# A minibinder against a VOC domain-containing protein from Pseudonocardia

Target sequence: MGTATSGSGGTDRIIPVLTVSDIDDAAGFYARLAFDVVDRYDGYLILGKGDLELHLSEWDGHDPTRNAGTTYLRVPDAQTVYDDLREQLERDGCLYPVPASGLTPELTAGLRARVEAGVPTVRLHEIEDKPWGLREFAVIDPSGNAIHVGHPVVG

Starting binder: MSEEERKEKFQELHQELIEEMKELFEEMQEFMSEPEGKDDEEKKKELAKKFQRIQEKFYKLIELASDGEQKKKVQEVGQIVSQMGILLERILLM

A model of the two together, with the target as the first chain:
């Protein structure tokens, strides 16, 4: 029953490895993007979503504000992913919306206050049609990794 | 505004954006490379203000774009602006 991946599994692949502060918290975050745990090791997690693979590496002393981890997730329908993700984040009390116009002093102060208070915080950028031909949003995990999620729009 | 004037304004604004984005990106990278940068709230505000001006100019560039070559340039600039916005957020939270 493994025929679904045969066409994509026959060539070179590149797999993102993201650094995270806590592997269990990160597993919970990426589950909201439909990534499931495939293999687990001490301080290391392998996640899967269909043919996609993503690795998480736990680093003691990780500083989310210095994390440059980023990746792009191409999906068939970014709007549906965005709507579902927003609802989940709101229910979990960790949603921090960021408008397309960017951060304001109030939003920045609010982010810092939540982080200082130890409140789980996930920044979710508003979805929109970008001038580069994608309908796309960004979401930043609690470890500072930026995940861009988008799909092409017909011009 | 005449078509010739609009095209000249597009070219001028595009060049300004390229130069300002290059300068700001270099400043952001410099800021992130310094251990004491996280404590410099005045510099963080300065960087945010410069990015806001770039965003404003970018939206004006979108308004001026009329042909396919100009729209392609808008697409290229937009990708850079998007990346710079994420980098700025990381800086503000340092």
């Amino acid at each position: 029953m493994g025929t679904a991946t045969s066409g994509s599994g026959g060539t070179d692949r590149i797999i993102p490895v993201l650094t995270v502060s806590d592997i269990d918290d990160a597993a919970g975050f990426y589950a909201r993007l439909a990534f499931d745990v495939v293999d687990r090791y001490d301080g290391y997690l392998i996640l899967g979503k269909g043919d996609l693979e993503l690795h998480l590496s736990e680093w003691d002393g990780h500083d989310p504000t210095r994390n440059a981890g980023t990746t792009y997730l191409r999906v068939p329908d970014a709007q549906t992913v965005y709507d579902d993700l927003r609802e989940q984040l709101e229910r979990d009390g960790c949603l921090y919306p960021v408008p397309a116009s960017g951060l304001t002093p109030e939003l920045t102060a609010g982010l810092r206050a939540r982080v200082e208070a130890g409140v789980p915080t996930v920044r979710l950028h508003e979805i929109e049609d970008k001038p580069w031909g994608l309908r796309e949003f960004a979401v930043i995990d609690p470890s500072g990794n930026a995940i861009h999620v988008g799909h092409p729009v017909v011009g | 505004m005449s078509e010739e004037e609009r095209k000249e304004k597009f070219q001028e604004l595009h060049q300004e954006l390229i130069e300002e984005m290059k300068e700001l990106f270099e400043e952001m990278q410099e800021f992130m490379s310094e251990p004491e940068g996280k404590d410099d709230e005045e510099k963080k505000k300065e960087l945010a203000k410069k990015f806001q001006r770039i965003q404003e100019k970018f939206y004006k560039l979108i308004e001026l774009a009329s042909d396919g070559e100009q729209k392609k340039k808008v697409q290229e600039v937009g990708q850079i602006v998007s990346q710079m916005g994420i980098l700025l957020e990381r800086i503000l939270l340092m």

All structures and binding outcomes here are computed predictions, and none has been measured.

## The binder's third helix

The first candidate carries Arg90→Gln, replacing an arginine that hydrogen-bonds to the target backbone at Asn67 and Gly69 and rests against Ala68. Predicted affinity increases, so this becomes the template, the best design so far and the basis for further mutations. Gln90 bonds to the target's Pro64 and Asn67 backbone and to Arg123, which probably prefers a neutral neighbor to another positive charge.

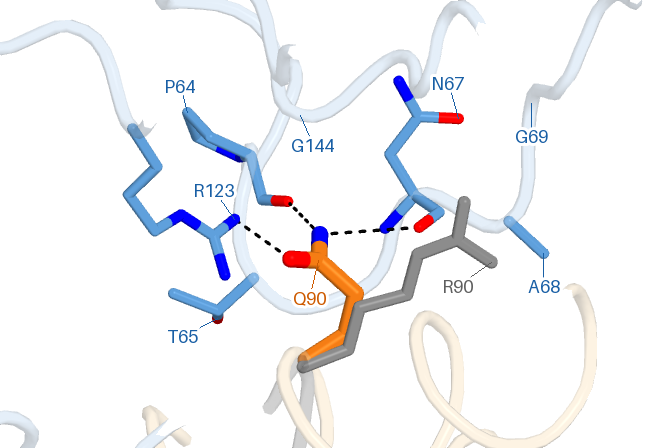
Arg90→Gln, with the old side chain gray, the new one orange, and target residues, including Pro64, Asn67 and Arg123, blue. Only one of the repeated predictions is pictured each time, with dashes for its possible hydrogen bonds; the description keeps to bonds found in a majority of the models.

Next comes Glu34→Lys/Ile62→Leu/Glu89→Lys. Glu34 makes a backbone hydrogen bond with target Arg66, Ile62 touches Pro131, and Glu89 pairs with Arg123 while bonding to His125 and the Leu103 backbone. Honestly, this mutant looks like a large step backward in predicted binding. It cannot be placed reliably on the target. I suspect repulsion between Lys89 and target Arg123, though that mutation is not isolated.

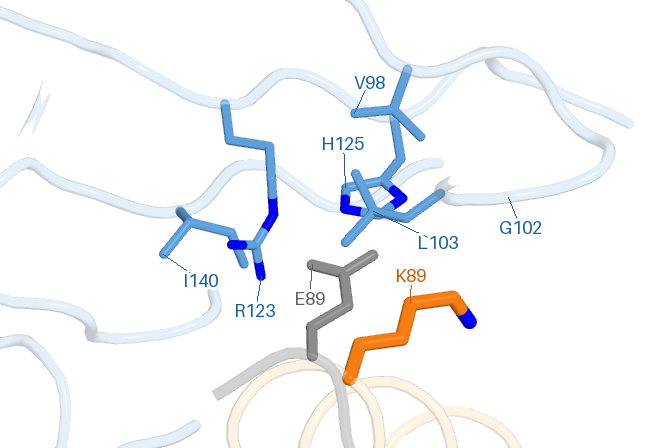
Glu89→Lys beside target Leu103, Arg123 and His125.

Glu89→Asn changes that same salt-bridging glutamate alone. Predicted affinity is diminished versus the template. Asn89 still touches target Leu103 but loses the salt bridge and hydrogen bonds, suggesting that this site needs glutamate's charge and reach.

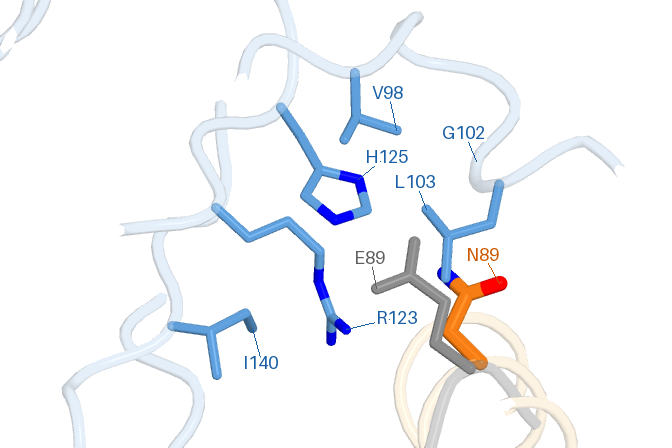
Glu89→Asn near target Leu103, Arg123 and His125.

Ser82→Tyr/Gln83→Ser/Ile86→Val alters residues lying against target Trp132, Thr70 and the Ile140–Ala146 patch, respectively. Modelled engagement with the target intensifies, and all three mutations join the template. Tyr82 spreads across the target's His125, Lys130, Trp132, Glu136, Phe137, Ala138 and His148, hydrogen-bonding to His125 and the Ala138 backbone. Ser83 and Val86 make less contact than their predecessors, so tyrosine is a plausible contributor, but the gain belongs to the set.

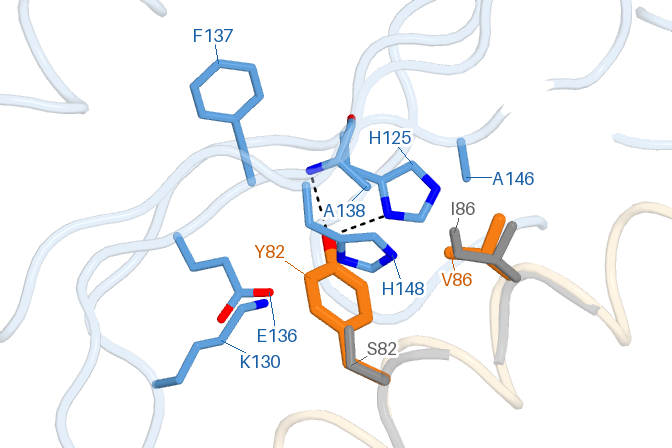
Ser82→Tyr/Ile86→Val among target His125, Glu136, Ala138, Ala146 and His148.

## The binder's C-terminal end

Leu93→Arg replaces a leucine nestled among target Leu103, Thr108 and Leu111. With it, the binder is expected to bind less readily. Arg93 keeps Leu111 and reaches Thr65 and Arg112, but leaves Leu103 and Thr108 and approaches the target's Arg123. Lost nonpolar packing and charge repulsion probably both matter.

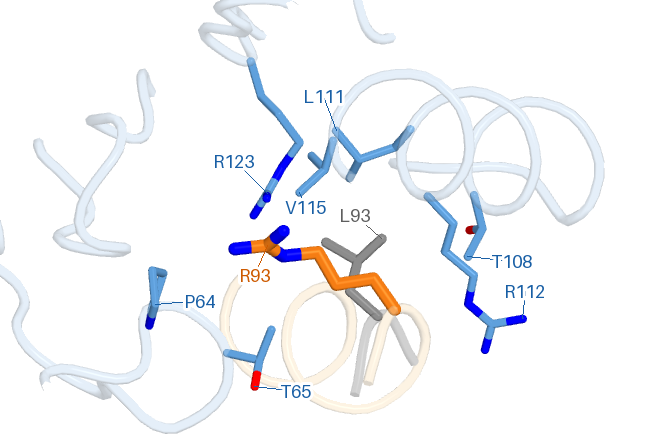
Leu93→Arg near target Thr65, Thr108, Leu111 and Arg123.

In Pro35→Val/Glu41→Asp/Met94→Tyr, the original proline has a backbone hydrogen bond with target Arg66, the glutamate pairs with Arg112, and the methionine touches Thr65 and makes a backbone bond with Arg112. Computed affinity decreases relative to the template. Val35 only grazes Arg66, the shorter Asp41 loses the salt bridge, and Tyr94 keeps just Thr65. Any of these losses could be responsible.

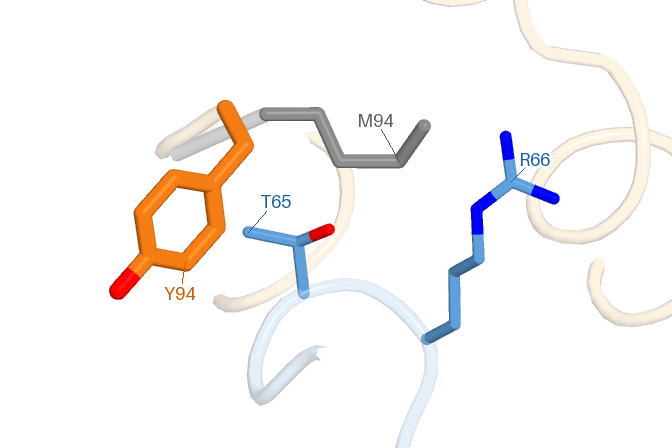
Met94→Tyr beside target Thr65 and Arg66.

## Around the target's Trp132 loop

Phe58→Leu trims a second-helix residue that leans on target Trp132. In the prediction, this looks like an improvement, and it is carried forward. Leu58 still meets Trp132, while binder Gln75 gains hydrogen bonds to the target's Trp132 and Gly133 backbone. The smaller side chain may let the loop settle more closely against the binder.

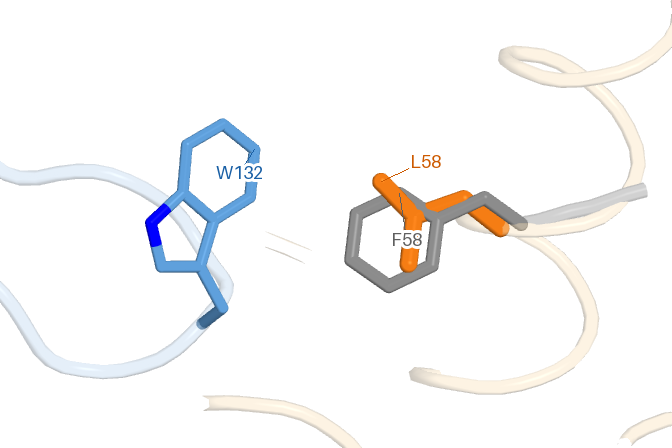
Phe58→Leu next to target Trp132.

In Gln29→Leu/Gln75→Met/Val81→Ala, only Gln75 starts with steady contacts: those backbone bonds, plus packing against target Trp132 and Leu134. Predicted affinity is improved, and this candidate becomes the template. Met75 lies over target Gly133 and Leu134, Leu29 brushes Ala68, and Ala81 stays out of contact. Binder Ser83 also picks up target His148. Nonpolar packing may outweigh the lost hydrogen bonds, though the mutations' effects cannot be separated.

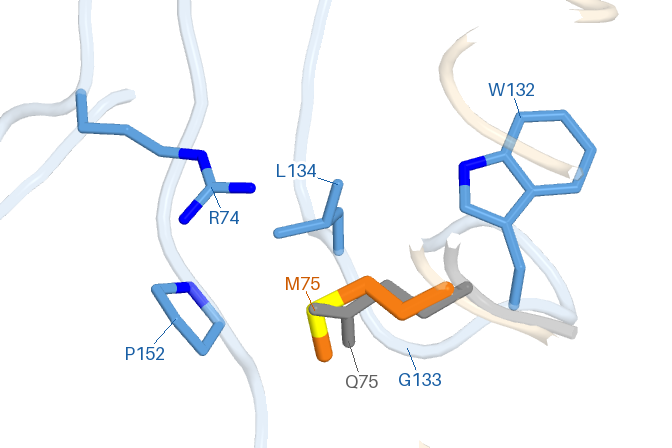
Gln75→Met near target Trp132, Gly133 and Leu134.

Phe31→Tyr/Leu58→Phe/Gln79→Trp follows. Phe31 skims target Arg66, Leu58 touches Trp132, and Gln79 sits against Tyr72 and Leu134 while hydrogen-bonding to Arg74. Modelled engagement fades sharply. Tyr31 has no lasting contact, Phe58 meets target Pro131 and Trp132, and Trp79 trades Tyr72 and Arg74 for Trp132. Binder Met75 also loses target Gly133 and Leu134, so the added aromatic bulk may disturb the fit around this loop.

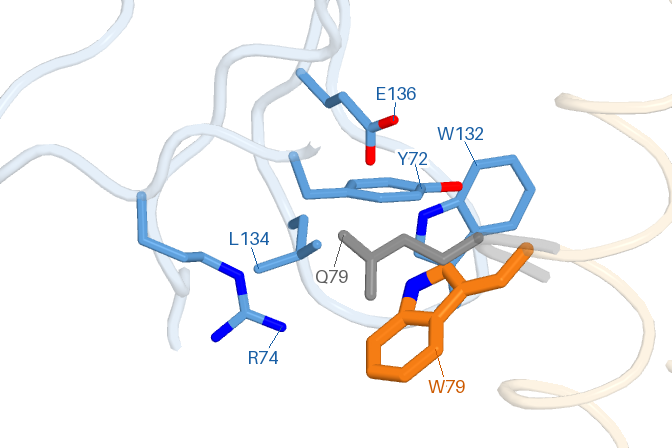
Gln79→Trp among target Tyr72, Arg74, Trp132 and Leu134.

Gly78→Glu adds a side chain where the binder only just meets target Trp132. The binder is now predicted to bind far less readily, and no dependable bound arrangement emerges. Glycine probably leaves room for the tryptophan, which would explain why a position with so little contact matters so much.

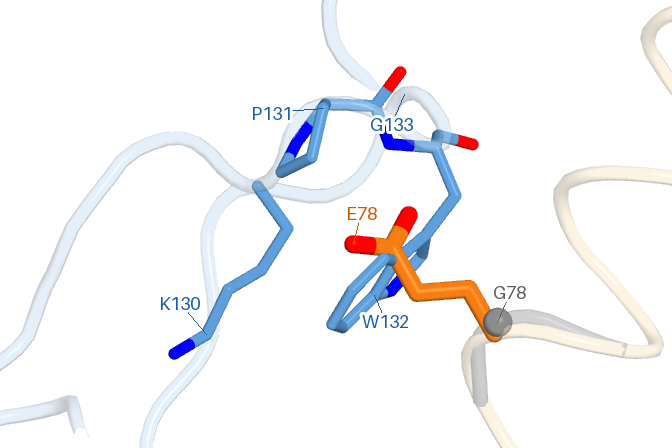
Gly78→Glu, overlaid on the template's pose, near target Lys130, Pro131, Trp132 and Gly133.

## The C-terminal rim and outer surfaces

Leu92→Lys changes a residue whose contact is a backbone hydrogen bond with target Arg112. Predicted affinity roughly matches the template's, and leucine stays. Lys92 keeps the bond, as one would expect of a main-chain interaction.

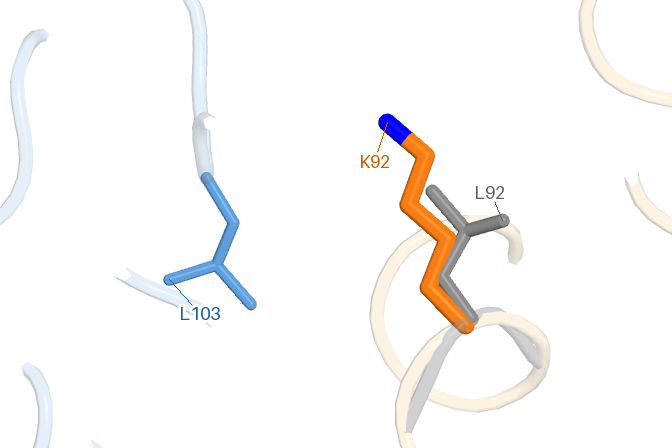
Leu92→Lys near target Leu103.

Then comes Pro35→Ser/Gln90→His/Leu93→Trp. Pro35 has its backbone bond with target Arg66, Gln90 bonds to Arg123 and the Pro64 and Gly144 backbone, and Leu93 contacts Leu103, Thr108 and Leu111. Frankly, the computed result looks like a step backward. Ser35 hardly reaches Arg66, while His90 remains well hydrogen-bonded. Trp93 gains target Thr65, Arg112 and Val115 but, like arginine, gives up Leu103 and Thr108, which may be part of the cost.

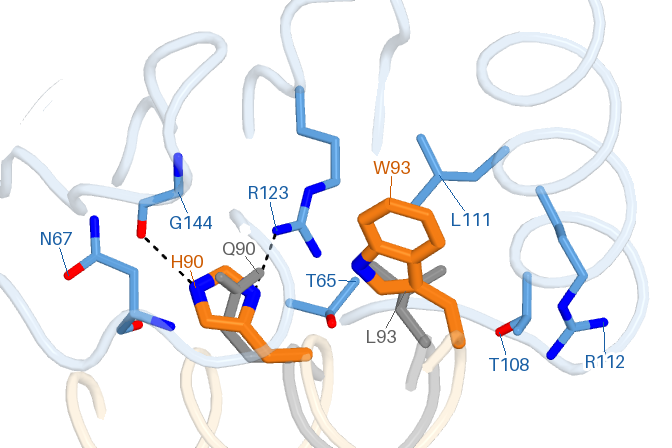
Gln90→His/Leu93→Trp near target Thr65, Asn67, Leu111, Arg123 and Gly144.

Glu8→Lys/Gln11→Asp/Glu23→Lys rearranges charges at first-helix positions without stable target contacts. Predicted affinity is retained, and the template is unchanged. The new residues also stay clear of the target, presumably too distant for their charges to matter.

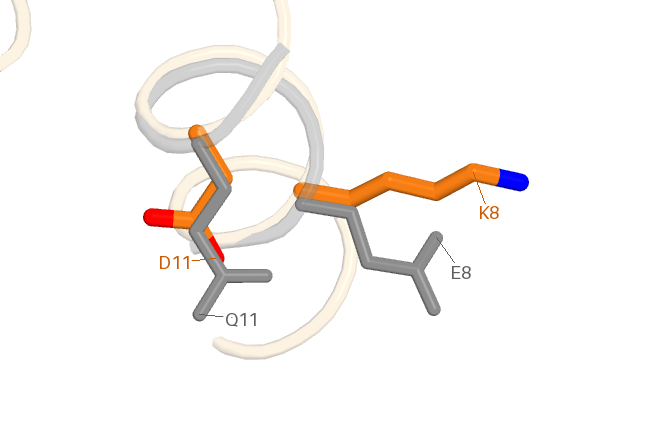
Glu8→Lys/Gln11→Asp, with no target residue close enough to draw.

Met84→Leu alters another residue with no persistent target contact. Modelled engagement remains steady, and the mutation is not kept. Leu84 likewise sits outside the interface, and a new bond from binder Gln90 to the target's Asn67 backbone brings no evident benefit.

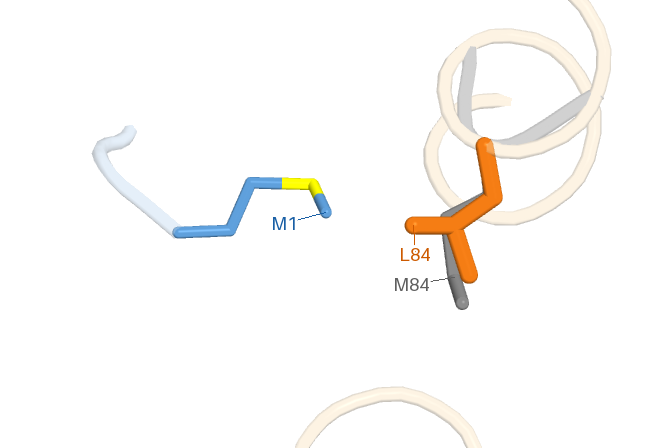
Met84→Leu with target Met1.

## Across the target's strands and flanking loops

In Lys38→Arg/Ile62→Val/Glu89→Ser, the lysine initially grazes target Arg66, the isoleucine touches Pro131, and the glutamate holds Leu103, Arg123 and His125. This candidate is expected to bind less readily. Arg38 gains a salt bridge to target Asp63, though close to the positive Arg66, and Val62 keeps Pro131. Ser89 retains only its Leu103 packing, and binder Tyr82 loses target His125. As with asparagine, losing glutamate's polar network is the likely problem.

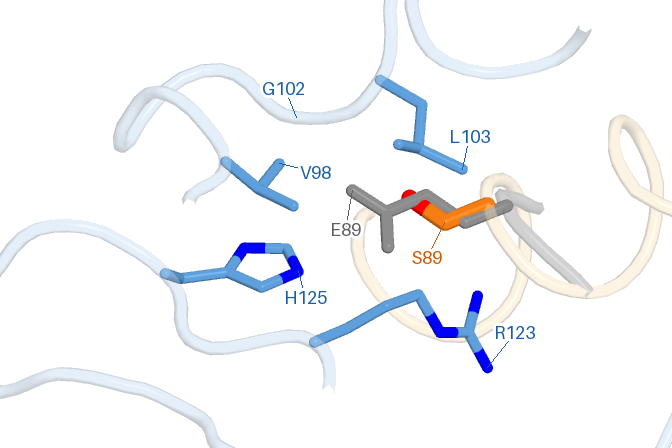
Glu89→Ser beside target Leu103, Arg123 and His125.

Ile62→Val/Tyr82→Ser/Gln90→Asn changes the contact with target Pro131, the ring spanning the target's strands, and the glutamine bonded to Pro64, Arg123 and Gly144. Predicted affinity falls relative to the template. Val62 keeps its contact and Asn90 still bonds to target Arg123 and Gly144, but Ser82 offers only a hydrogen bond to Glu136. The missing ring seems the likeliest cause, although it is not tested alone.

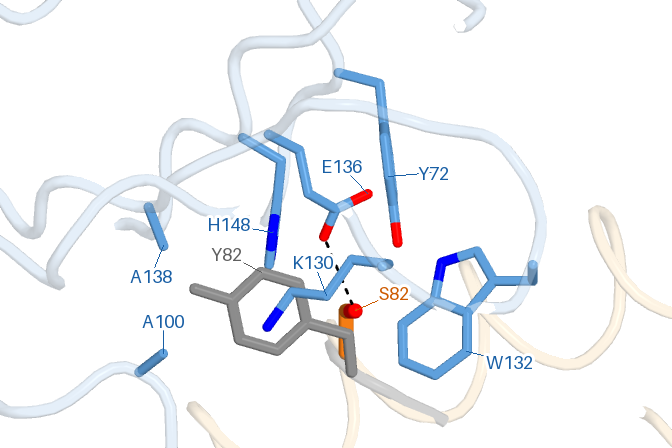
Tyr82→Ser among target Lys130, Trp132, Glu136, Ala138 and His148.

In Ser33→Trp/Met75→Trp/Leu93→Gln, the serine starts out brushing target Arg66, the methionine covers Gly133 and Leu134, and the leucine meets Leu103, Thr108 and Leu111. This looks like a major setback for predicted binding. Trp33 remains marginal, Trp75 adds target Pro152, and Gln93 keeps only Leu111. Binder Pro35 and Met94 lose target Arg66 and Thr65, respectively. Poorer packing at position 93 fits the earlier candidates, but may not explain the whole drop.

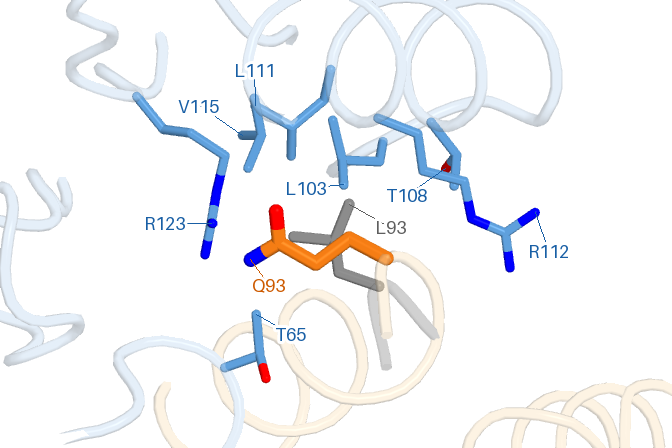
Leu93→Gln near target Leu103, Thr108 and Leu111.

## The whole interface

The best design combines Gln29→Leu/Phe58→Leu/Gln75→Met/Val81→Ala/Ser82→Tyr/Gln83→Ser/Ile86→Val/Arg90→Gln. Its interface is modelled with confidence, and it is predicted to bind far better than the starting binder.

Final sequence: MSEEERKEKFQELHQELIEEMKELFEEMLEFMSEPEGKDDEEKKKELAKKFQRIQEKLYKLIELASDGEQKKKVMEVGQIAYSMGVLLEQILLM

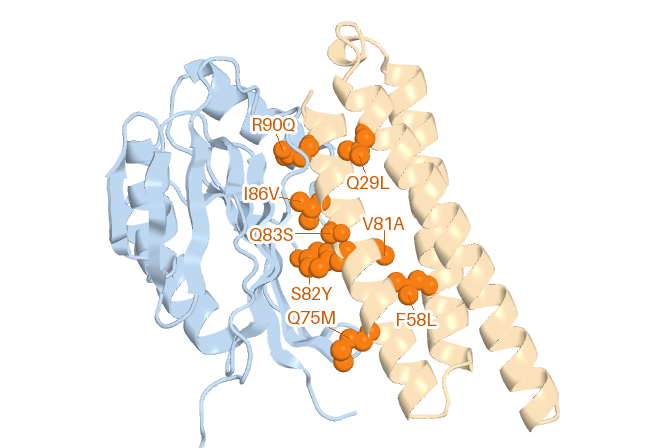
The final complex, with the target pale blue, the binder pale orange, and side chains that differ from the start as orange spheres.

The predictions favor an interface carried mainly by the binder's third helix. They point to tyrosine at 82 to cover the target's strands, glutamate at 89 to engage target Arg123 and His125, neutral glutamine at 90, and leucine at 93 against target Leu103, Thr108 and Leu111. Around the target's Trp132 loop, they favor modest bulk on the binder: Leu58, Gly78 and, less certainly, Met75 and Gln79.

The changes to avoid are removing the negative charge at binder position 89, placing arginine at 90 or 93, and crowding the Trp132 loop. Single mutations support the preferences at 58, 78, 89, 90 and 93, while the rest are inferred from combinations. The substitutions tried at 84, 92 and the remote part of the first helix make little predicted difference.